The target is a winged helix-turn-helix DNA-binding protein from Anaerotignum lactatifermentans, or possibly one domain of it. The binding site takes in a strand at its N-terminus, the helix that follows, and a patch of strands bearing exposed tyrosines.

Target sequence: MIAVKENRQSLEQKIVELVSEYQALKIEQVEKYFGLPSETMAKAFRKLVKKGRISLDQEAGIIRAAKDIREDMKLIRSFWLVLDFLDDCDYHGAAHFPLMLEMYRSGSVYSVFYCMEGDELVICRSIQPLQQSICFQPIVLLEDQAQIEKMSELNAVFCTVEEHGEVAYFTYES

The starting design is a 66-residue minibinder: MYVIIIKPESPETGHLKAVYQVPVPVEEETEEVERALVRIGEAIADALEELGFDPVVKIIKIKTDN

Co-folded model of the target and the binder:
Amino acid sequence: MIAVKENRQSLEQKIVELVSEYQALKIEQVEKYFGLPSETMAKAFRKLVKKGRISLDQEAGIIRAAKDIREDMKLIRSFWLVLDFLDDCDYHGAAHFPLMLEMYRSGSVYSVFYCMEGDELVICRSIQPLQQSICFQPIVLLEDQAQIEKMSELNAVFCTVEEHGEVAYFTYES
Amino acid sequence: MYVIIIKPESPETGHLKAVYQVPVPVEEETEEVERALVRIGEAIADALEELGFDPVVKIIKIKTDN
């Protein structure tokens, strides 16, 4: 990576940037992203709420870029992959359909797709034409591991994520 | 291949970004091409600064098997 121009950002600015990129994330995910003491994070969140820069929903456990934002739970679940790949990650960001997000890490491009149950054919059709033009490393986040059998012709890394972010990876080809 | 990431960064405009893929063949991934990409990135950063932004500009080299 060549940093042509960088700026210096406070923790508060970094939080706003992260939450604005994805529009909404779990509070737990943002805490893990920065890896700072809980008191430090709580103080930063309180200041940002007071300034109107973010909205905290403690009952749902969600932080939003603005109060009226409807969270995309598919994107929130996909963000656990960003946390899992964060070391050596030069860039990550929300992406446009058919992707959820993309990561540039260690000279590779990882393109993340979310496959709802029943959408297996649509996701396969979305990935196949794009594999030569958009990514070298497709990752398909599944709702259920059994979905892999309906996508066995696809050359991709498949994964599932648990409620608190533990990711399991599968490759369906030997 | 190269990827150019541009974030204008302004308190007023929110968090905008541009991600541009530059499909340079492996045999053309030379120091001269990289310097040209850096110069392009610098020109973009300078223009954004003149408009009152605080930009971030990065160039990432992506490994390809071709």
């Amino acid at each position: 990576m060549i940093a042509v121009k960088e700026n210096r950002q406070s923790l508060e600015q970094k939080i706003v940037e992260l939450v604005s990129e994805y529009q909404a994330l779990k509070i737990e995910q943002v805490e893990k992203y920065f890896g700072l003491p809980s008191e430090t994070m709580a103080k930063a969140f309180r200041k940002l709420v007071k300034k109107g820069r973010i909205s905290l929903d403690q009952e749902a456990g969600i932080i939003r870029a603005a109060k009226d934002i409807r969270e995309d739970m598919k994107l929130i679940r996909s963000f656990w992959l960003v946390l899992d790949f964060l070391d050596d990650c030069d860039y990550h960001g929300a992406a446009h359909f058919p992707l959820m997000l993309e990561m540039y890490r260690s000279g590779s491009v990882y393109s993340v797709f979310y496959c709802m149950e029943g959408d297996e054919l649509v996701i396969c059709r979305s990935i196949q034409p794009l594999q030569q033009s958009i990514c070298f490393q497709p990752i398909v986040l599944l709702e259920d591991q059994a979905q892999i059998e309906k996508m066995s012709e696809l050359n991709a890394v498949f994964c599932t994520v648990e409620e608190h972010g533990e990711v399991a990876y599968f490759t369906y080809e030997s | 291949m190269y990827v150019i990431i541009i974030k204008p960064e302004s308190p007023e405009t929110g968090h905008l970004k541009a991600v541009y893929q530059v499909p340079v063949p492996v045999e053309e991934e030379t120091e001269e091409v990289e310097r040209a990409l850096v110069r392009i990135g610098e020109a973009i950063a300078d223009a954004l600064e003149e408009l009152g932004f605080d930009p971030v500009v990065k160039i990432i080299k992506i490994k390809t098997d071709n």

Every structure here is a computed model of target and binder together, so every outcome is a prediction rather than a measurement.

At the start, the binder's third strand pairs with the target's N-terminal strand through the backbones of binder V57 and I59, and its first helix lies over the same region. Binder I5, V19 and I60 gather around the target's tyrosine patch, Y91 and Y104. Each step mutates the best binder so far, called the reference, and its mutations are carried forward only if the variant comes out ahead.

Step 1, E42H in the first helix, comes out level with the starting design in the prediction. Glutamate and histidine both rest against target V4, which suggests that this contact does not need a negative charge. The reference keeps E42.

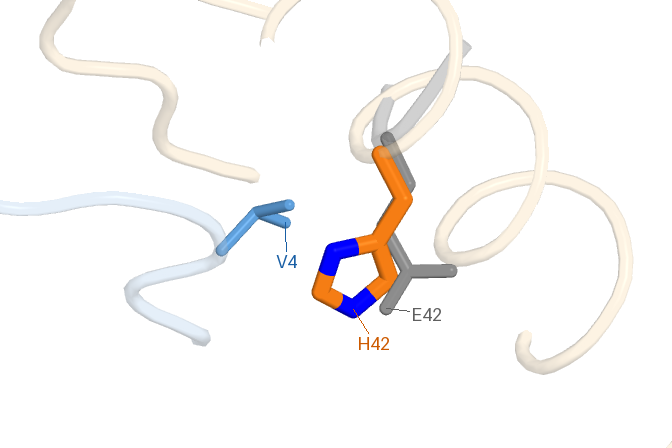
E42H beside target V4, with the old side chain in gray, the new one in orange and the target in blue. The close-ups each come from a single predicted structure, whose polar contacts are dashed; some don't hold up in repeat predictions, and the text doesn't count them.

Step 2 makes I5M in the first strand and comes out behind. Isoleucine sits against target Y91 and Y104, whereas the methionine variant cannot be placed reliably on the target. A compact, beta-branched side chain probably suits both the strand and these rings better than a long, flexible one.

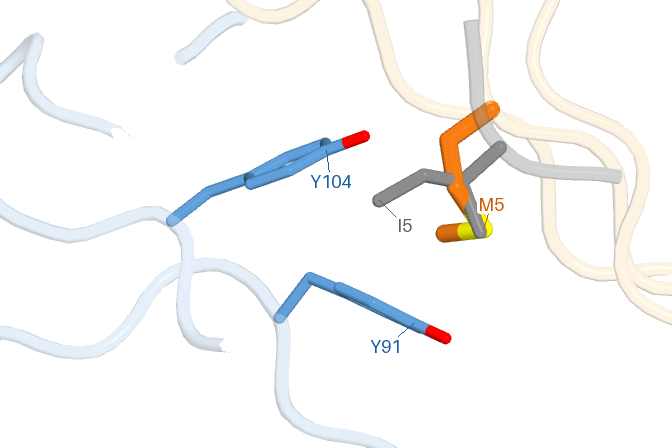
I5M with target Y91 and Y104.

With I59R in the third strand, step 3 falls behind in the prediction. Binder I59 makes a backbone hydrogen bond with target I2 and covers target V4, and with arginine the modeled complex becomes uncertain. A long, charged side chain is plausibly a poor partner for that nonpolar spot.

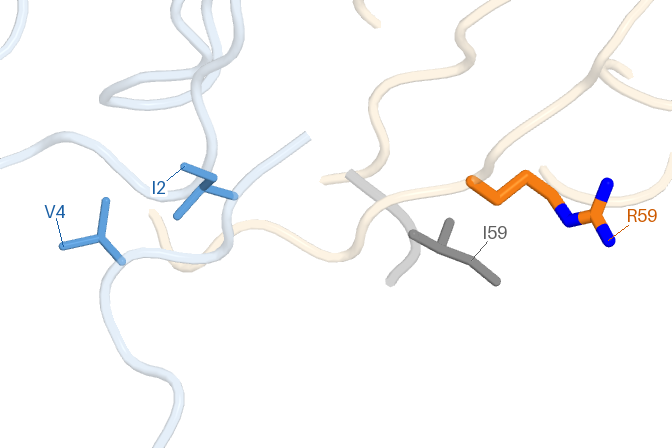
I59R with target I2 and V4.

Step 4 combines V19K and D65P, both in loops, with I60Y in the third strand, and it comes out ahead. Where valine leaned on the target's tyrosines, binder K19 forms a salt bridge with target E21 and hydrogen bonds to target Y91 and the A94 backbone. Binder Y60 keeps isoleucine's contacts with target D90 and Y104, and its larger ring also reaches target M1 and Y91. Binder P65 meets target C135, where aspartate had no lasting partner. Elsewhere, binder Q21 gains hydrogen bonds to target E102 and Y104. This step alone cannot divide the credit, and all three mutations enter the reference.

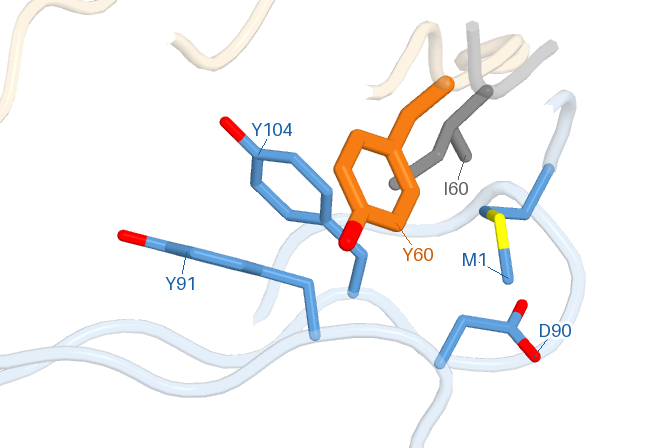
I60Y among target M1, D90, Y91 and Y104.

In step 5, K17L, Q21E and I62L together come out behind the new reference. Binder loop position 17 has no stable target contact either way, and binder L62 retains isoleucine's contacts with target Y104 and V109 while adding G107. In the binder's second strand, glutamate at 21 loses the hydrogen bonds to target E102 and Y104, and binder K19 switches its salt bridge from target E21 to E102. Repulsion between the new glutamate and target E102 is a possible cause, though it is not isolated.

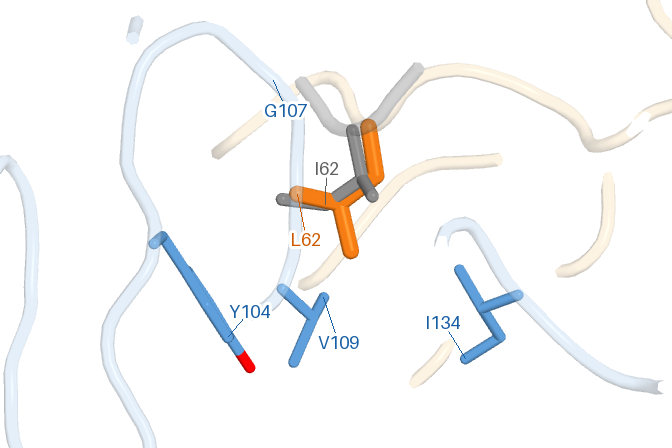
I62L with target Y104, G107, V109 and I134.

Step 6, E49D in the first helix, leaves the prediction about unchanged. The shorter acid still forms the salt bridge with target K5, so either length appears to serve. Binder E49 stays.

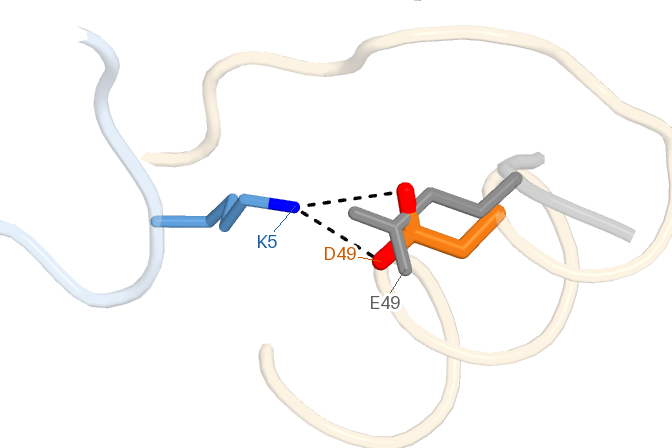
E49D beside target K5.

Y60L puts step 7 behind the reference. The tyrosine spans target M1, D90, Y91 and Y104, and the leucine variant finds no dependable placement. Leucine offers neither tyrosine's broad aromatic face nor the strand-favoring beta branch of the original isoleucine, so hydrophobicity alone seems insufficient here.

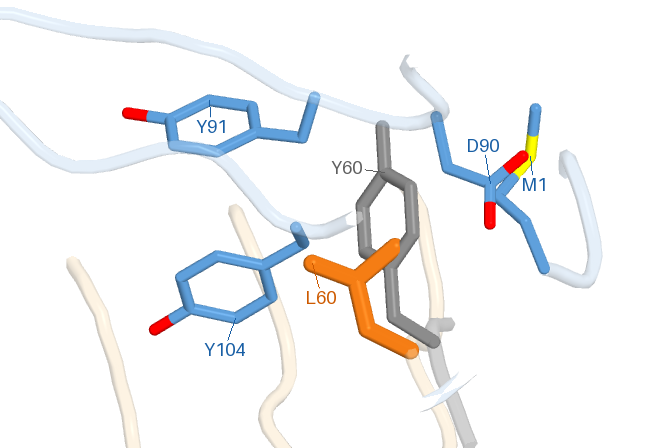
Y60L among target M1, D90, Y91 and Y104.

Step 8 tries K17L alone, and the variant comes out behind. Its position on the target is uncertain, even though binder K17 holds no persistent target contact in the reference. The contacts do not explain this result.

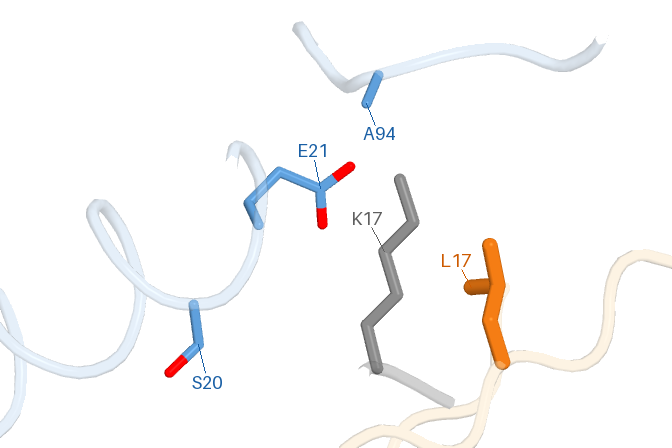
K17L, with the variant overlaid on the earlier design's pose, near target S20, E21 and A94.

For step 9, E9D in the first strand, the prediction is roughly a tie. Aspartate gains a hydrogen bond to target N7 but, like glutamate, leaves a negative charge near target E17. Meanwhile binder K17 takes over from K19 in engaging target E21 and Y91. The rearrangement brings no net gain and is not kept.

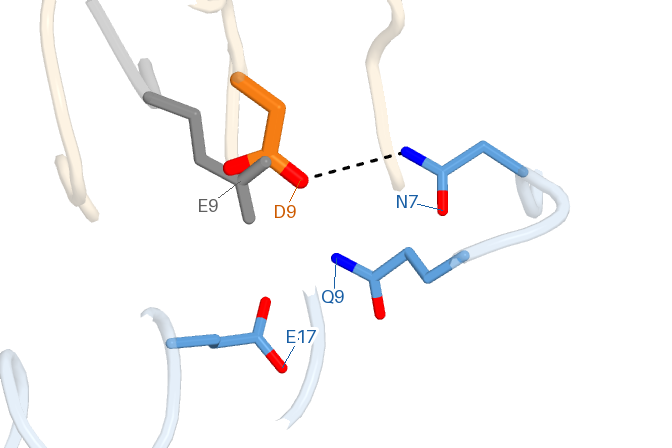
E9D with target N7, Q9 and E17.

Step 10 places D54L in the third strand and comes out ahead in the prediction. Aspartate lay against target N7 and made a backbone hydrogen bond to it, while leucine only grazes that residue. Elsewhere, binder I5 regains a contact with target Y104 that was lost in step 4. The local contacts do not account for the gain, which may be indirect. L54 joins the reference.

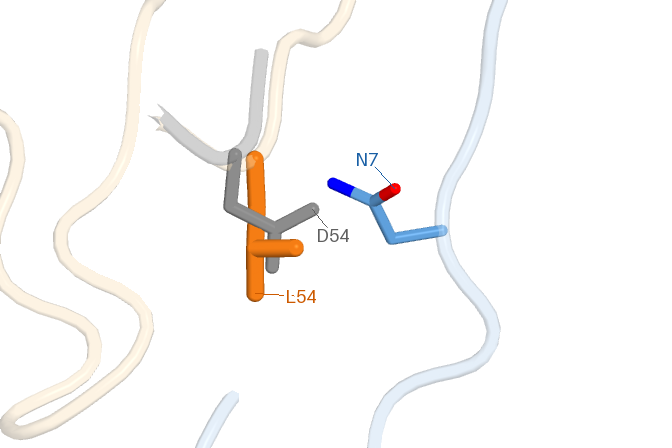
D54L beside target N7.

Step 11 brings together H15I, I62Q and K63T, and lands far behind. In the reference, binder loop residue H15 touches target V16 and hydrogen bonds to the backbone of target R53. Binder I62 covers target Y104 and V109, and binder K63 hydrogen bonds to the target backbone at S106 and G107. The variant has no reliable placement. Disturbing separate anchors at once may be too much, but no single mutation can be blamed.

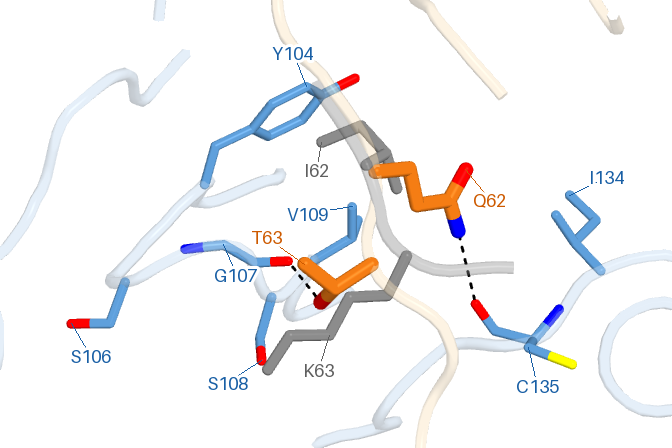
I62Q and K63T with target residues including Y104, S106, G107 and V109.

K19Y, G41I and E49Y, tried together in step 12, come out far behind in the prediction. The tyrosines remove the charges that paired with target E21 and K5, and isoleucine adds bulk where a helical glycine just brushed target V4. No convincing complex emerges. Lost salt bridges and crowding are both plausible causes, and this step cannot separate them.

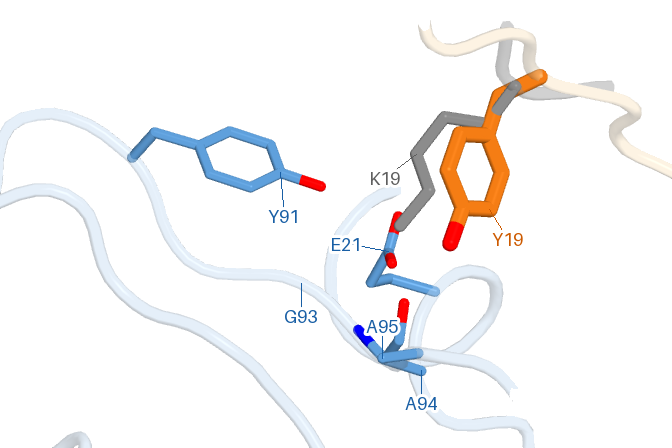
K19Y, with the variant overlaid on the earlier design's pose, near target E21, Y91, G93, A94 and A95.

Step 13, K58L in the third strand, comes out behind. Leucine keeps lysine's contacts with target M1 and A3 and adds E6, while binder I5 loses touch with target Y104. Lysine may better suit a neighborhood containing the target acids E6 and D90, even without a salt bridge.

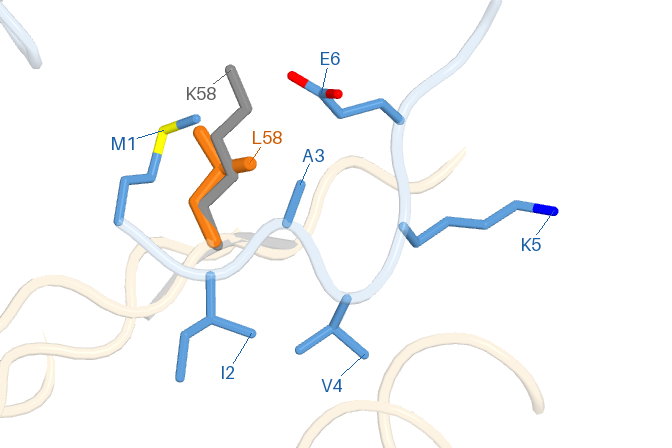
K58L alongside target residues M1 through E6.

Step 14 restores the starting residue with K19V, and the prediction puts it behind. Valine only skims target Y104 and cannot reproduce lysine's polar bonds to target E21, Y91 and A94. Binder K17 picks up the hydrogen bonds but not the salt bridge, and binder Q21 loses its own hydrogen bonds to the target. This reversal isolates one part of step 4 and supports a contribution from K19 itself.

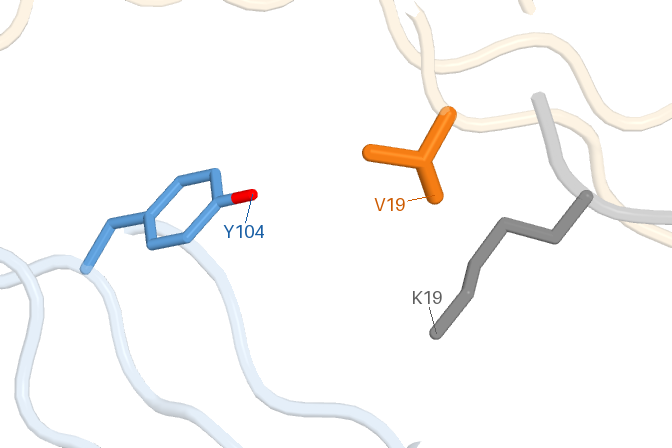
K19V near target Y104, with the old binder overlaid on the new pose.

With E9Y in the first strand, step 15 comes out far ahead in the prediction. Glutamate hydrogen bonded to target Q9 but sat close to the like charge of target E17. Tyrosine instead lies against that residue, while binder G14 gains a backbone hydrogen bond to target Q13 and binder H15 settles against target S20. Relieving repulsion while adding a broad contact surface probably explains the gain, which fits the tie for the still acidic E9D. Y9 is carried forward.

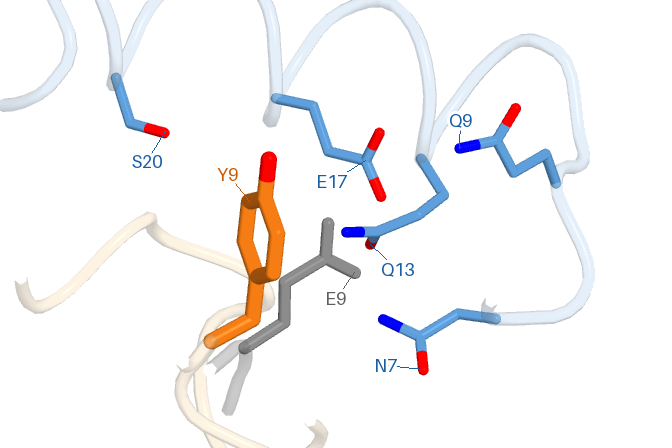
E9Y with target N7, Q9, Q13, E17 and S20.

Step 16 combines L16S, V38A and P65I and comes out about even. Binder S16 keeps the backbone hydrogen bond to target S20 but gives up leucine's packing against target S20 and E21. Alanine at binder 38 trims an already marginal helix contact, while binder I65 makes fuller contact with target I134 and C135. Losses and gains may cancel, or each may be small. The reference stands.

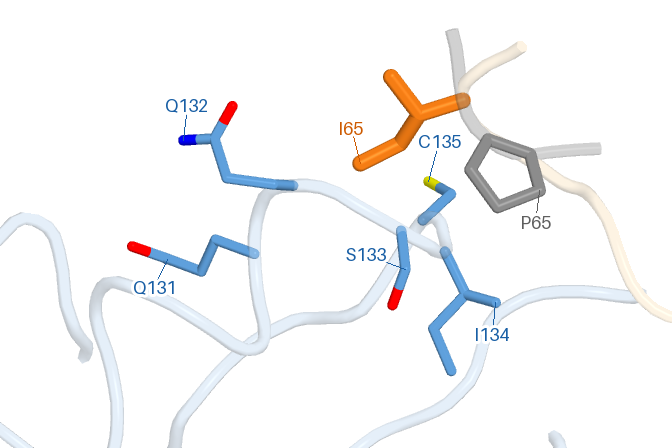
P65I beside target residues Q131 through C135.

In step 17, E34F in the first helix comes out neither ahead nor behind. Both side chains rest on target I2, so an aromatic ring apparently adds little there, and binder E34 is retained.

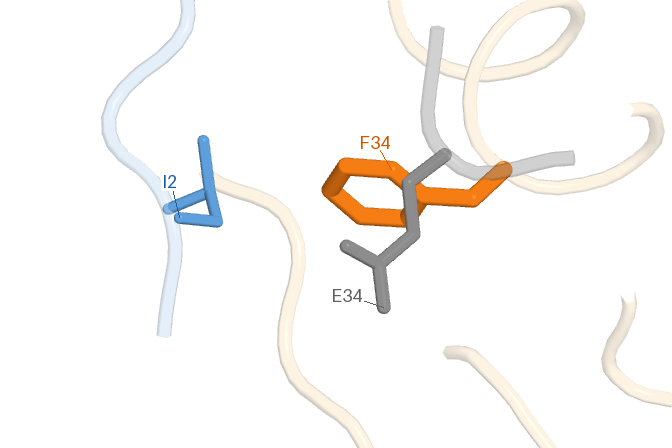
E34F beside target I2.

The best design overall is the reference from step 15, which carries E9Y, V19K, D54L, I60Y and D65P. It comes out far ahead of the start in the prediction, and its interface is modeled with confidence.

Final sequence: MYVIIIKPYSPETGHLKAKYQVPVPVEEETEEVERALVRIGEAIADALEELGFLPVVKIYKIKTPN

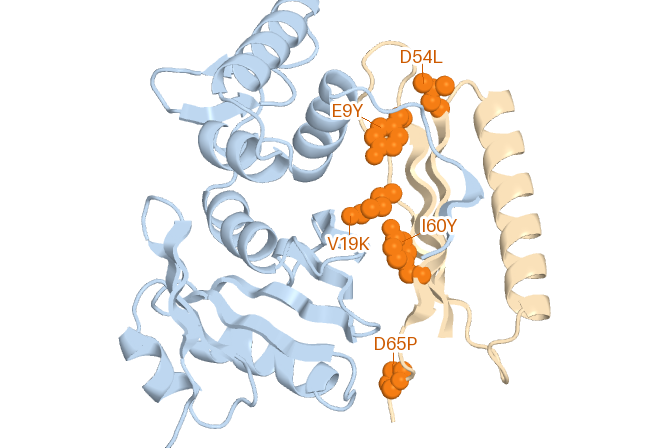
The whole final complex, with the target in pale blue, the binder in pale orange and the side chains that differ from the start as orange spheres.

The predictions favor a binder that pairs with the target's N-terminal strand through binder V57 and I59, with nonpolar side chains over target V4 and a lysine between them at 58. Around target Y91 and Y104, they favor isoleucine at binder 5 and tyrosine at 60, accompanied by binder Q21 and I62. The acids on the target's helix call for different partners: lysine at binder 19 for target E21, and an uncharged tyrosine at binder 9 for target E17. Leucine at binder 54 and lysine at 17 are also preferred, for reasons the contacts leave unclear.

Binder positions 34 and 42 tolerate the substitutions tried, and either acid at 49 reaches target K5. Binder H15 and K63 are prudent to keep, although they were changed only in a group. The predictions argue against an acid facing target E17, arginine at binder 59, methionine at 5, leucine at 17, 58 or 60, and giving up the lysine at 19.